A nanobody against a DUF1330 domain-containing protein

We start with a nanobody of 122 residues, modelled against a DUF1330 domain-containing protein from Phycisphaerales and touching it mainly through its CDR3 loop.

The target: MTQSRFELLVGLHVTDQDVYATYRKMMMPILEKYKGSFTYDFAVDQNFTSGAEHPINRLFVITFPDEQGRSQFFNDPDYKQVREKWFNPAVAGATIISSWITT

The starting nanobody: QVQLQESGGGLVQAGDSLRLSCTTSGSISSIKAMGWFRQAPGEEREFGASISKGGSTNYADSVKGRFTISRDNAKNTVYLQMNSLKAEDTAVYYCAAARFYTNVYAEDYDYWGQGTQVTVSS

Structure prediction before any mutation:
Amino acid sequence: MTQSRFELLVGLHVTDQDVYATYRKMMMPILEKYKGSFTYDFAVDQNFTSGAEHPINRLFVITFPDEQGRSQFFNDPDYKQVREKWFNPAVAGATIISSWITT
Amino acid sequence: QVQLQESGGGLVQAGDSLRLSCTTSGSISSIKAMGWFRQAPGEEREFGASISKGGSTNYADSVKGRFTISRDNAKNTVYLQMNSLKAEDTAVYYCAAARFYTNVYAEDYDYWGQGTQVTVSS
């Protein structure tokens, strides 16, 4: 049995910090259900060079046991309600910069 | 609501080209990205290509260099130009649209077309 993880580097344009903070609180139990977690999570002050089509002011690495675990999390009905209510109004842009498997 | 309609599928021989079209209608102002996915019989739906509202593109390795995604904003239409087709390209091709900027994951796409069959014979 491998102990590999599937990880994604994501950059966001957060436009409502309070609503986004609520999103994080509400999504964390659901993320943990699928054995997901954040391994890095940063506020970003300035974009000197970026390939994104929006500013990035939040940058994080989110991890799952595998790619299927990520898909199951995003398809969870409770998560979809949390995303619609709290993520969608707070975030004007989201970019997956890269993804990889850590062994 | 957003509706997507694919067209341009058909039967071709290996080495041929085909162009798929996807026209969007409805509440399209919220759409940030469009993509093409494909599904062969007995397989999972597979990412093919995506294009953002700003024109950035991404391709699966299996199609890179052979397929080109493009966009005509005036016609609300996204195209997939498929060159040098191979038998393994045989699949139902689905157009998809996303409210957020995501490239490769089907579950991140909010709206889907009904699909168009592409069959490549040798």
């Amino acid at each position: 049995m491998t102990q590999s993880r599937f990880e994604l580097l994501v950059g966001l344009h957060v436009t409502d910090q309070d609503v986004y903070a609520t999103y994080r609180k509400m999504m964390m139990p659901i993320l943990e259900k699928y054995k997901g977690s954040f391994t890095y999570d940063f506020a970003v002050d300035q974009n000197f060079t970026s390939g994104a089509e929006h500013p990035i002011n939040r940058l994080f690495v989110i991890t799952f046991p595998d790619e299927q675990g990520r898909s199951q999390f995003f398809n969870d009905p409770d998560y979809k309600q949390v995303r619609e209510k709290w993520f969608n109004p707070a975030v004007a842009g989201a970019t997956i910069i890269s993804s990889w498997i850590t062994t | 609501q957003v509706q997507l309609q694919e067209s341009g599928g058909g039967l071709v021989q290996a080495g041929d080209s085909l162009r798929l079209s996807c026209t969007t209608s409805g509440s399209i102002s919220s759409i940030k990205a469009m993509g093409w996915f494909r599904q062969a019989p007995g397989e999972e739906r597979e990412f093919g290509a995506s294009i953002s509202k700003g024109g950035s593109t991404n391709y699966a390795d299996s199609v890179k260099g052979r397929f080109t995604i493009s966009r005509d904003n005036a016609k609300n239409t996204v195209y997939l130009q498929m060159n040098s087709l191979k038998a393994e390209d045989t699949a139902v091709y689905y157009c998809a649209a996303a409210r957020f900027y995501t490239n490769v994951y089907a579950e991140d796409y909010d709206y889907w077309g009904q699909g168009t069959q592409v069959t490549v014979s040798s």

Numbering runs sequentially along each chain, and mutations are always in the nanobody. In CDR3, Phe100 rests against the target's Phe87, Asn88 and Val91, and Tyr105 against its Phe6, Glu67, Arg70 and Ile96. Glu107 and Asp108 form salt bridges with target Arg70, and Arg99 with target Glu84. From CDR2, Ser52, Gly54 and Ser56 hydrogen-bond to target Glu53. All the structures and binding changes here are computed, and none has been measured in a laboratory.

We begin with alanine in place of Thr102, histidine in place of Tyr105 and asparagine in place of Asp108. This mutant is predicted to diminish binding. It has no reliable pose, so we cannot tell which change matters, and the starting design stays.

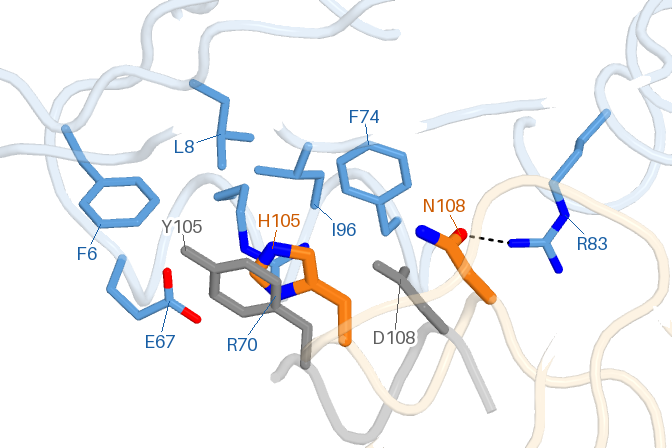
His105 and Asn108 near target Phe6, Arg70 and Phe74, with old side chains gray, new ones orange and target residues blue. These views use one predicted model apiece and draw its polar contacts as dashes; the text follows the consensus of the predictions, so the two can differ.

Leucine in place of Asp108, on its own, is predicted to boost binding. The salt bridge to target Arg70 gives way to packing against target Phe74 and Arg83, while Tyr105 loses touch with target Glu67. An aromatic ring and the hydrocarbon stem of an arginine plausibly make good company for leucine. This becomes the best design so far, and we build on it.

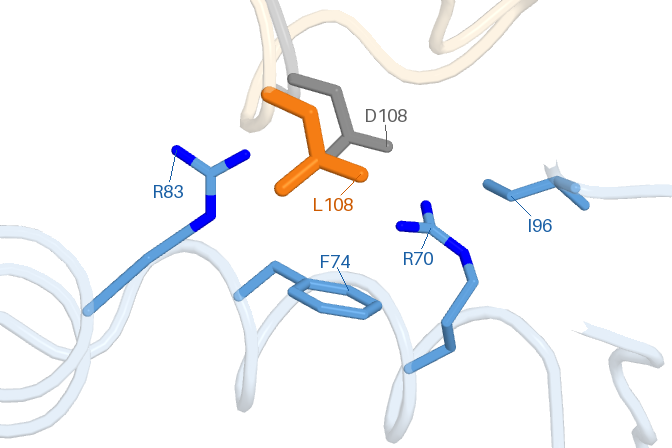
Leucine in place of Asp108, with target Arg70, Phe74, Arg83 and Ile96.

Next come serine in place of Thr102 and phenylalanine in place of Tyr105, together predicted to be advantageous. Threonine only grazed target Ile96, whereas serine hydrogen-bonds to its backbone, including a backbone-to-backbone link. Phe105 keeps the tyrosine's contacts with target Leu8, Arg70 and Ile96 and adds Phe6, a largely nonpolar setting. Either mutation could be responsible, and both are carried forward.

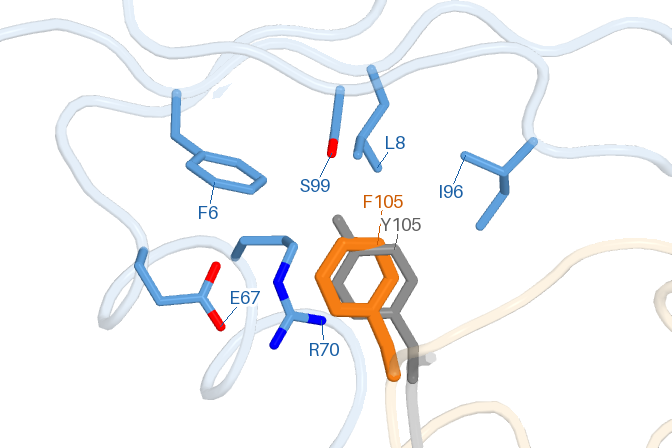
Phenylalanine in place of Tyr105, with target Phe6, Leu8, Arg70 and Ile96.

Asparagine in place of Lys32, with arginine in place of Gly54, is predicted to be harmful. Position 32 remains at the fringe, by target Ala92. Arg54 keeps the backbone hydrogen bond to target Glu53 and packs against it, but Ser56 loses its bond to that glutamate, and Ser102 its backbone link to target Ile96. Those losses may outweigh the new packing, and we keep neither mutation.

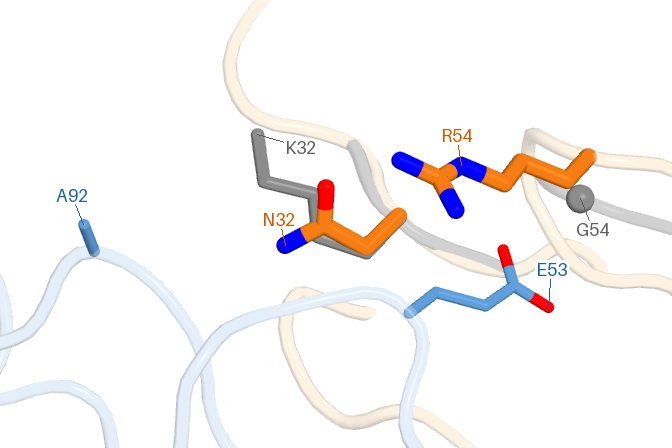
Arginine in place of Gly54 and asparagine in place of Lys32, with target Glu53 and Ala92.

Now take alanine in place of Ser52, threonine in place of Ser102 and glycine in place of Leu108. The combination is predicted to be severely damaging, and no convincing pose emerges. Alanine lacks a hydroxyl for target Glu53 and glycine has no side chain for target Phe74, so there are several suspects. We set it aside.

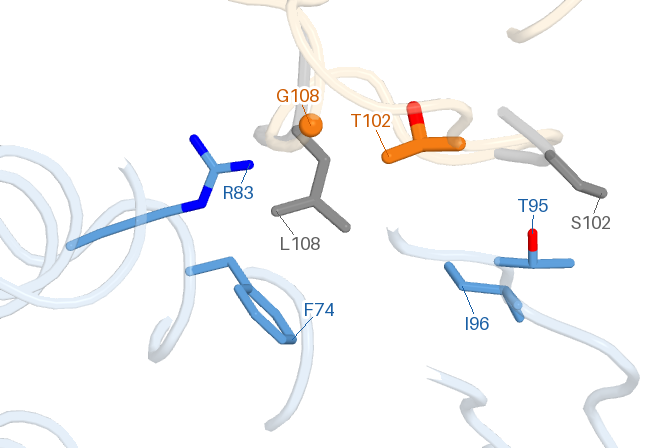
Threonine in place of Ser102 and glycine in place of Leu108, with target Phe74, Arg83, Thr95 and Ile96.

Lysine in place of Phe105 is predicted to diminish binding sharply. Without a trustworthy pose we can only infer why: a positive charge replaces a ring that lay among the target's nonpolar Phe6, Leu8 and Ile96, next to its positive Arg70. Phenylalanine stays.

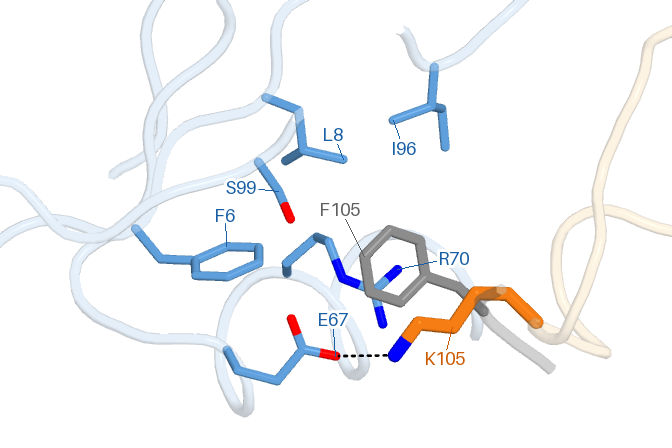
Lysine in place of Phe105, with target Phe6, Leu8, Arg70 and Ile96.

With asparagine in place of Tyr101 and glycine in place of Ser102, the mutant is predicted to be harmful. Asn101 keeps the backbone bond to target Ala94 and adds contacts with Thr95 and Ile96, but gives up the ring's packing on Glu53, His54 and Gly93. Gly102 loses the serine's hydrogen bonds, and Glu107 slips from target Ser71 and Asn75. The gains seem not to cover the losses, so we move on without either.

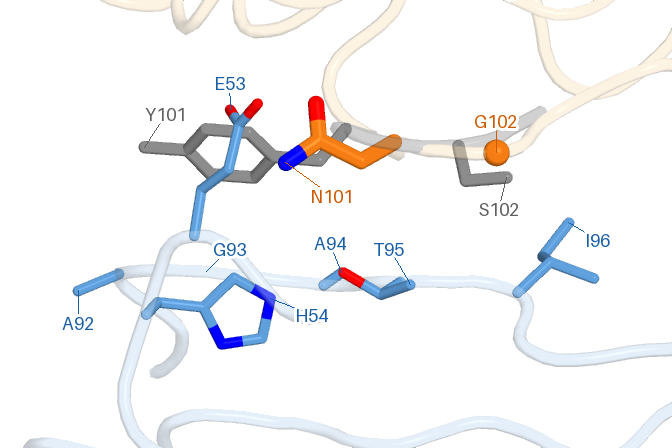
Asparagine in place of Tyr101 and glycine in place of Ser102, with target Glu53, His54, Ala94 and Ile96.

Tyrosine in place of Phe100 is predicted to be strongly damaging. The ring still meets target Phe87 and Ala94 but leaves Ile96. Nearby, Tyr101 loses target Gly93 and Ser102 loses its backbone link to target Ile96. Only a hydroxyl has been added, which suggests that a polar tip sits badly here and shifts the loop. We do not keep it.

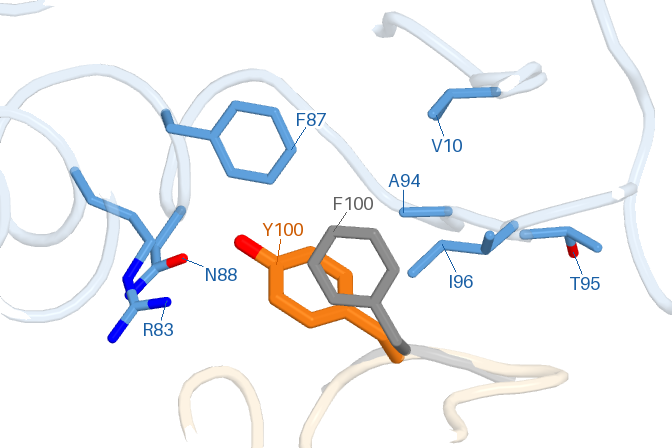
Tyrosine in place of Phe100, with target Val10, Phe87, Ala94 and Ile96.

Glutamine in place of Phe100, isoleucine in place of Asn103 and leucine in place of Glu107 are together predicted to be very harmful. The nanobody cannot be placed with confidence. It has lost both the ring beside target Phe87 and the charge paired with target Arg70, and either might suffice. All are dropped.

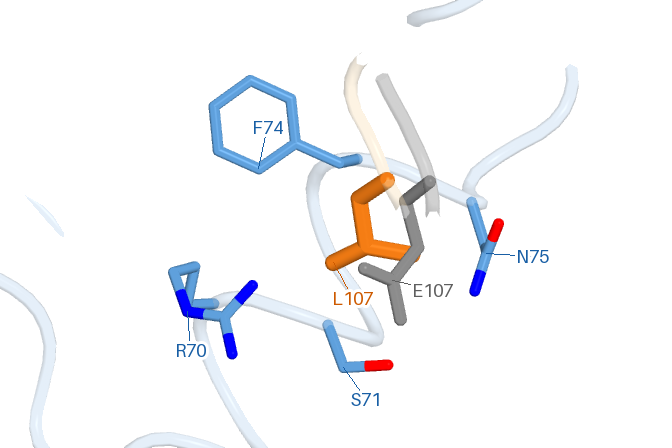
Leucine in place of Glu107, with target Arg70, Ser71, Phe74 and Asn75.

Consider phenylalanine in place of Arg99, tyrosine in place of Phe105 and aspartate in place of Leu108. This mutant is predicted to diminish binding greatly, leaving the pose uncertain. Positions 105 and 108 return to their starting residues, undoing parts of earlier gains, while position 99 loses the arginine that lay against target Asn88. We cannot separate these effects, and the best design so far stands.

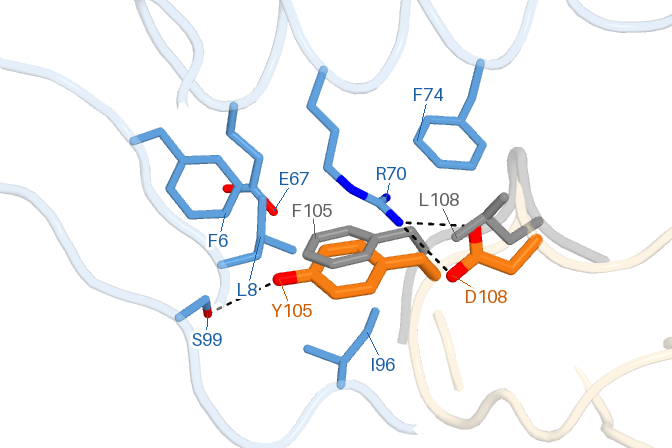
Tyrosine in place of Phe105 and aspartate in place of Leu108, with target Phe6, Arg70, Phe74 and Ile96.

Lysine in place of Ser56, asparagine in place of Ala98 and tryptophan in place of Phe100 are predicted to boost binding substantially. Tryptophan keeps target Phe87, Ala94 and Ile96 and also reaches Val10 and Thr95, perhaps filling the site more fully. Lys56 trades the serine's hydrogen bond to target Glu53 for packing against it and a bond to the backbone of target Gly51. Gly54 loses its bond to that glutamate, and position 98 makes no lasting contact before or after. The credit belongs to the set, which becomes the best design so far.

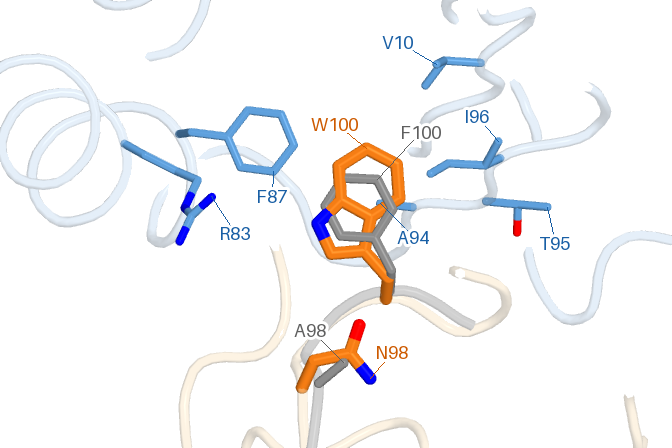
Tryptophan in place of Phe100 and asparagine in place of Ala98, with target Val10, Phe87, Thr95 and Ile96.

Alanine in place of Gly54 and leucine in place of Ser102 are predicted to be highly damaging. Position 54 just brushes target Glu53 either way. Leu102 packs on target Thr95 but loses the backbone link to Ile96, and Arg99 loses its bond to the backbone of target Asn88. Packing may be a poor exchange for those bonds, and we decline the pair.

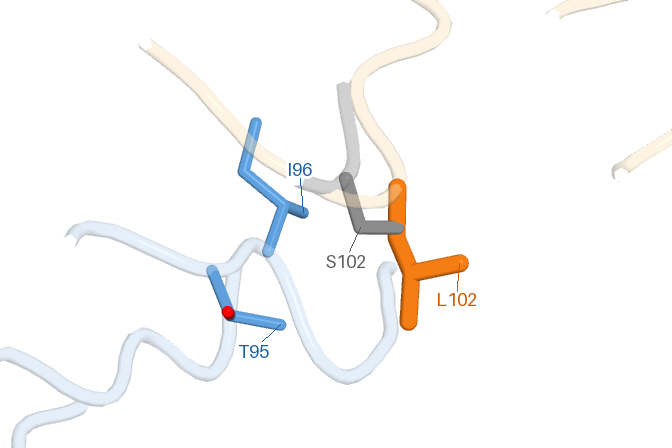
Leucine in place of Ser102, with target Thr95 and Ile96.

A mutant with lysine in place of Gly54 and glutamine in place of Phe105 is predicted to diminish binding steeply. No dependable pose is found. A polar residue at 105 probably cannot replace the ring's packing around target Phe6 and Leu8, though Lys54 may contribute. Neither is kept.

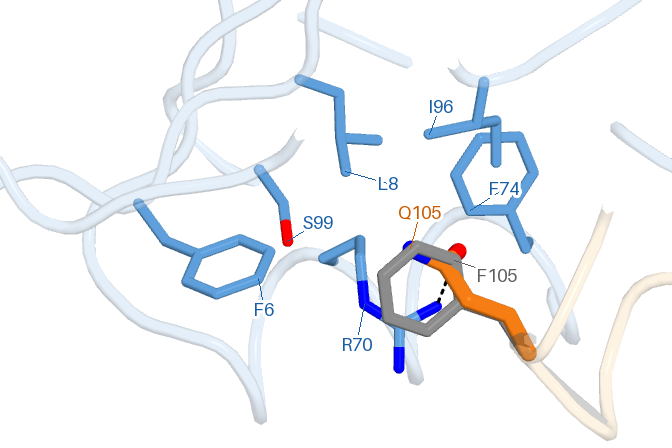
Glutamine in place of Phe105, with target Phe6, Leu8, Arg70 and Ile96.

Tyrosine in place of Ser52, alongside methionine in place of Glu107, is predicted to be seriously harmful. The pose is unresolved. A bulky ring replaces the serine bonded to target Glu53, and methionine cannot form a salt bridge with target Arg70. Either could explain the result, and both are discarded.

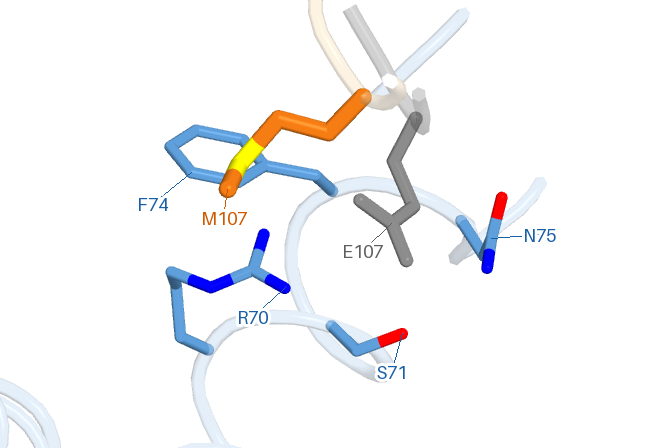
Methionine in place of Glu107, laid onto the earlier design's pose, with target Arg70, Ser71, Phe74 and Asn75.

Then we have lysine in place of Arg99, phenylalanine in place of Ser102 and valine in place of Leu108, predicted to be very damaging. Lysine keeps the charge but not the hydrogen bonds to target Asn88. Phe102 packs on target Ile96 without the backbone link, and the shorter valine reaches target Phe74 but not Arg83. Neighbouring CDR3 contacts also fall away, suggesting a looser fit, so we leave this mutant behind.

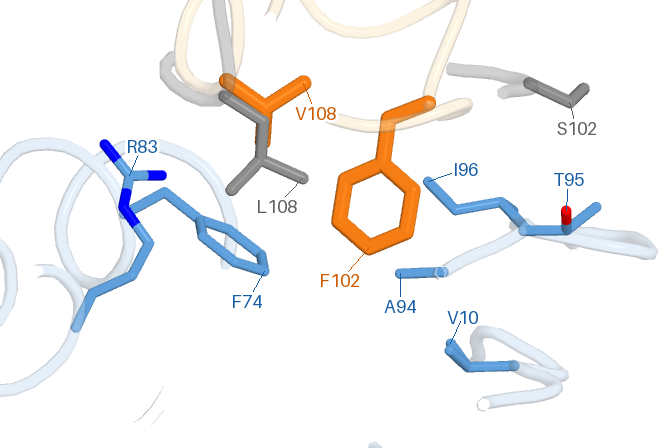
Phenylalanine in place of Ser102 and valine in place of Leu108, with target Phe74, Arg83 and Ile96.

Leucine in place of Tyr101, aspartate in place of Glu107 and isoleucine in place of Leu108 are predicted to diminish binding heavily. There is no credible pose to inspect. The ring by target His54 is gone, and the shorter acid may struggle to reach target Arg70, but these remain guesses. None goes forward.

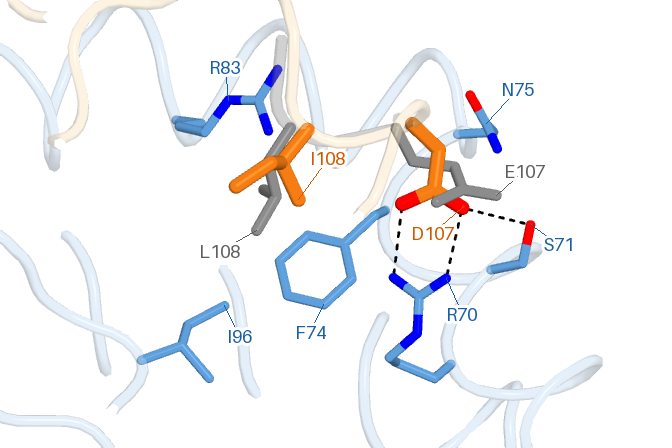
Aspartate in place of Glu107 and isoleucine in place of Leu108, with target Arg70, Ser71, Phe74 and Arg83.

Glutamine in place of Arg99, with phenylalanine in place of Leu108, is predicted to be markedly harmful. Gln99 still hydrogen-bonds to target Asn88, though no longer to its backbone. Phe108 keeps target Phe74 but exchanges Arg83 for Ile96, and Glu107 loses its bond to target Ser71 and its packing on Asn75. The larger ring may displace its neighbour, and we pass on both mutations.

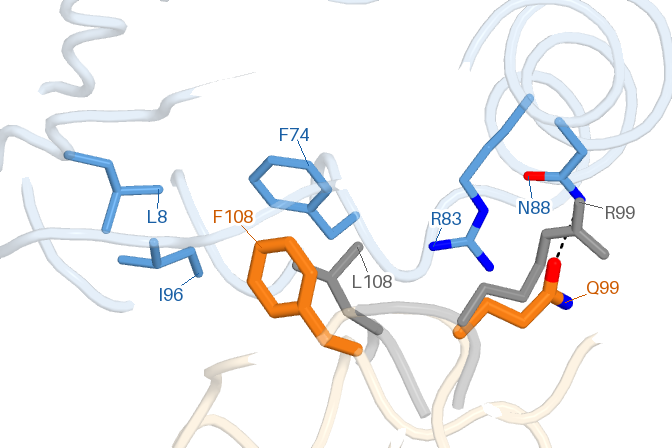
Phenylalanine in place of Leu108 and glutamine in place of Arg99, with target Phe74, Arg83, Asn88 and Ile96.

Methionine in place of Arg99 and arginine in place of Ser102 are predicted to be tolerated, with binding about unchanged. Met99 gives up the hydrogen bonds to target Asn88. Arg102 loses the backbone-to-backbone link, yet bonds to the backbone of target Ile96 and Ile97 and packs on Thr95, while Tyr101 picks up a backbone link to target Ile96. Gains may offset losses, and a large residue can evidently fit at 102. The best design so far is retained.

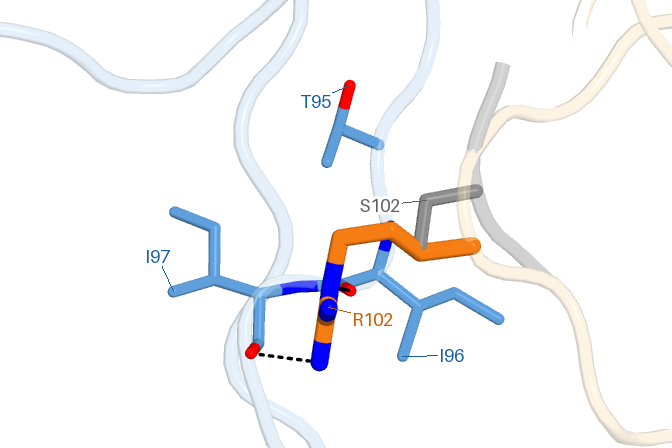
Arginine in place of Ser102, with target Thr95, Ile96 and Ile97.

Glutamine in place of Leu108 is predicted to be strongly damaging. It still touches target Phe74 but not Arg83. Arg99 swaps its hydrogen bonds to target Asn88 for a salt bridge with Glu84, and Trp100 loses target Val10. A polar side chain here seems to unsettle the wider loop, so leucine stays.

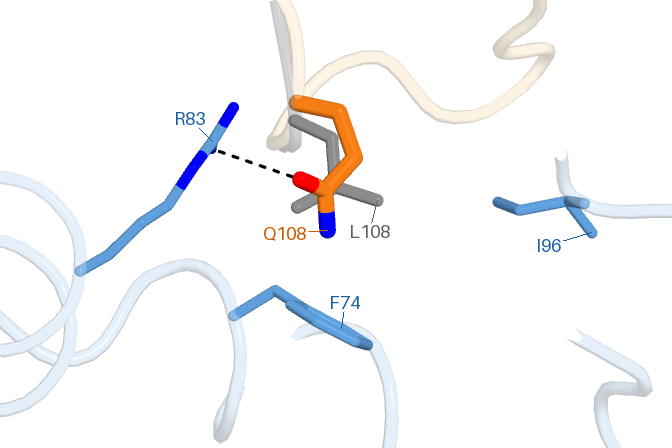
Glutamine in place of Leu108, with target Phe74, Arg83 and Ile96.

The best design overall therefore carries Lys56, Asn98, Trp100, Ser102, Phe105 and Leu108. It is predicted to bind far better than the start, with a confidently modelled interface.

Its sequence: QVQLQESGGGLVQAGDSLRLSCTTSGSISSIKAMGWFRQAPGEEREFGASISKGGKTNYADSVKGRFTISRDNAKNTVYLQMNSLKAEDTAVYYCAANRWYSNVFAELYDYWGQGTQVTVSS

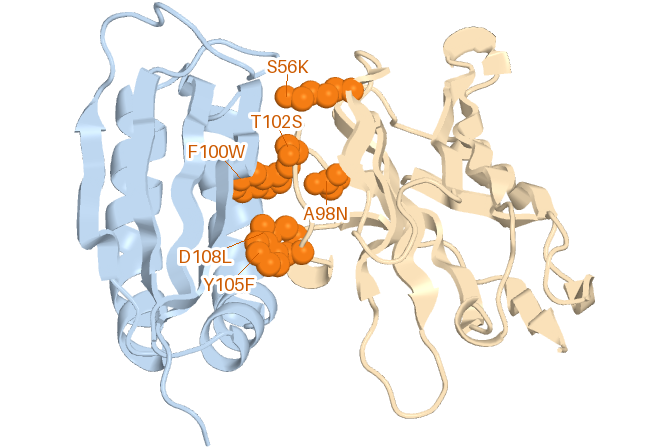
The whole final complex, target pale blue and nanobody pale orange, with side chains that differ from the start as orange spheres.

So what does this target want? The predictions favor nonpolar packing from CDR3 across its strands and helices: tryptophan at nanobody position 100 against target Val10, Phe87 and Ile96, phenylalanine at 105 against target Phe6 and Leu8, and leucine at 108 against target Phe74 and Arg83. They also favor hydrogen bonds to the target's backbone around Ala94 and Ile96, supplied by Tyr101 and by serine at 102, where arginine is tolerated alongside Met99.

Around that core, the favored design keeps Glu107 paired with target Arg70, Asp110 with target Arg83, Arg99 bonded to target Asn88, and Ser52 and Lys56 at the target's Gly51 to Glu53 loop. None of these was tested alone, so their support is weaker.

The predictions argue most directly against tyrosine at 100, lysine at 105 and glutamine or aspartate at 108. With less certainty, since other mutations came along, they also disfavor bulky nonpolar residues at 102 and replacing Ser52, Gly54, Tyr101 or Glu107.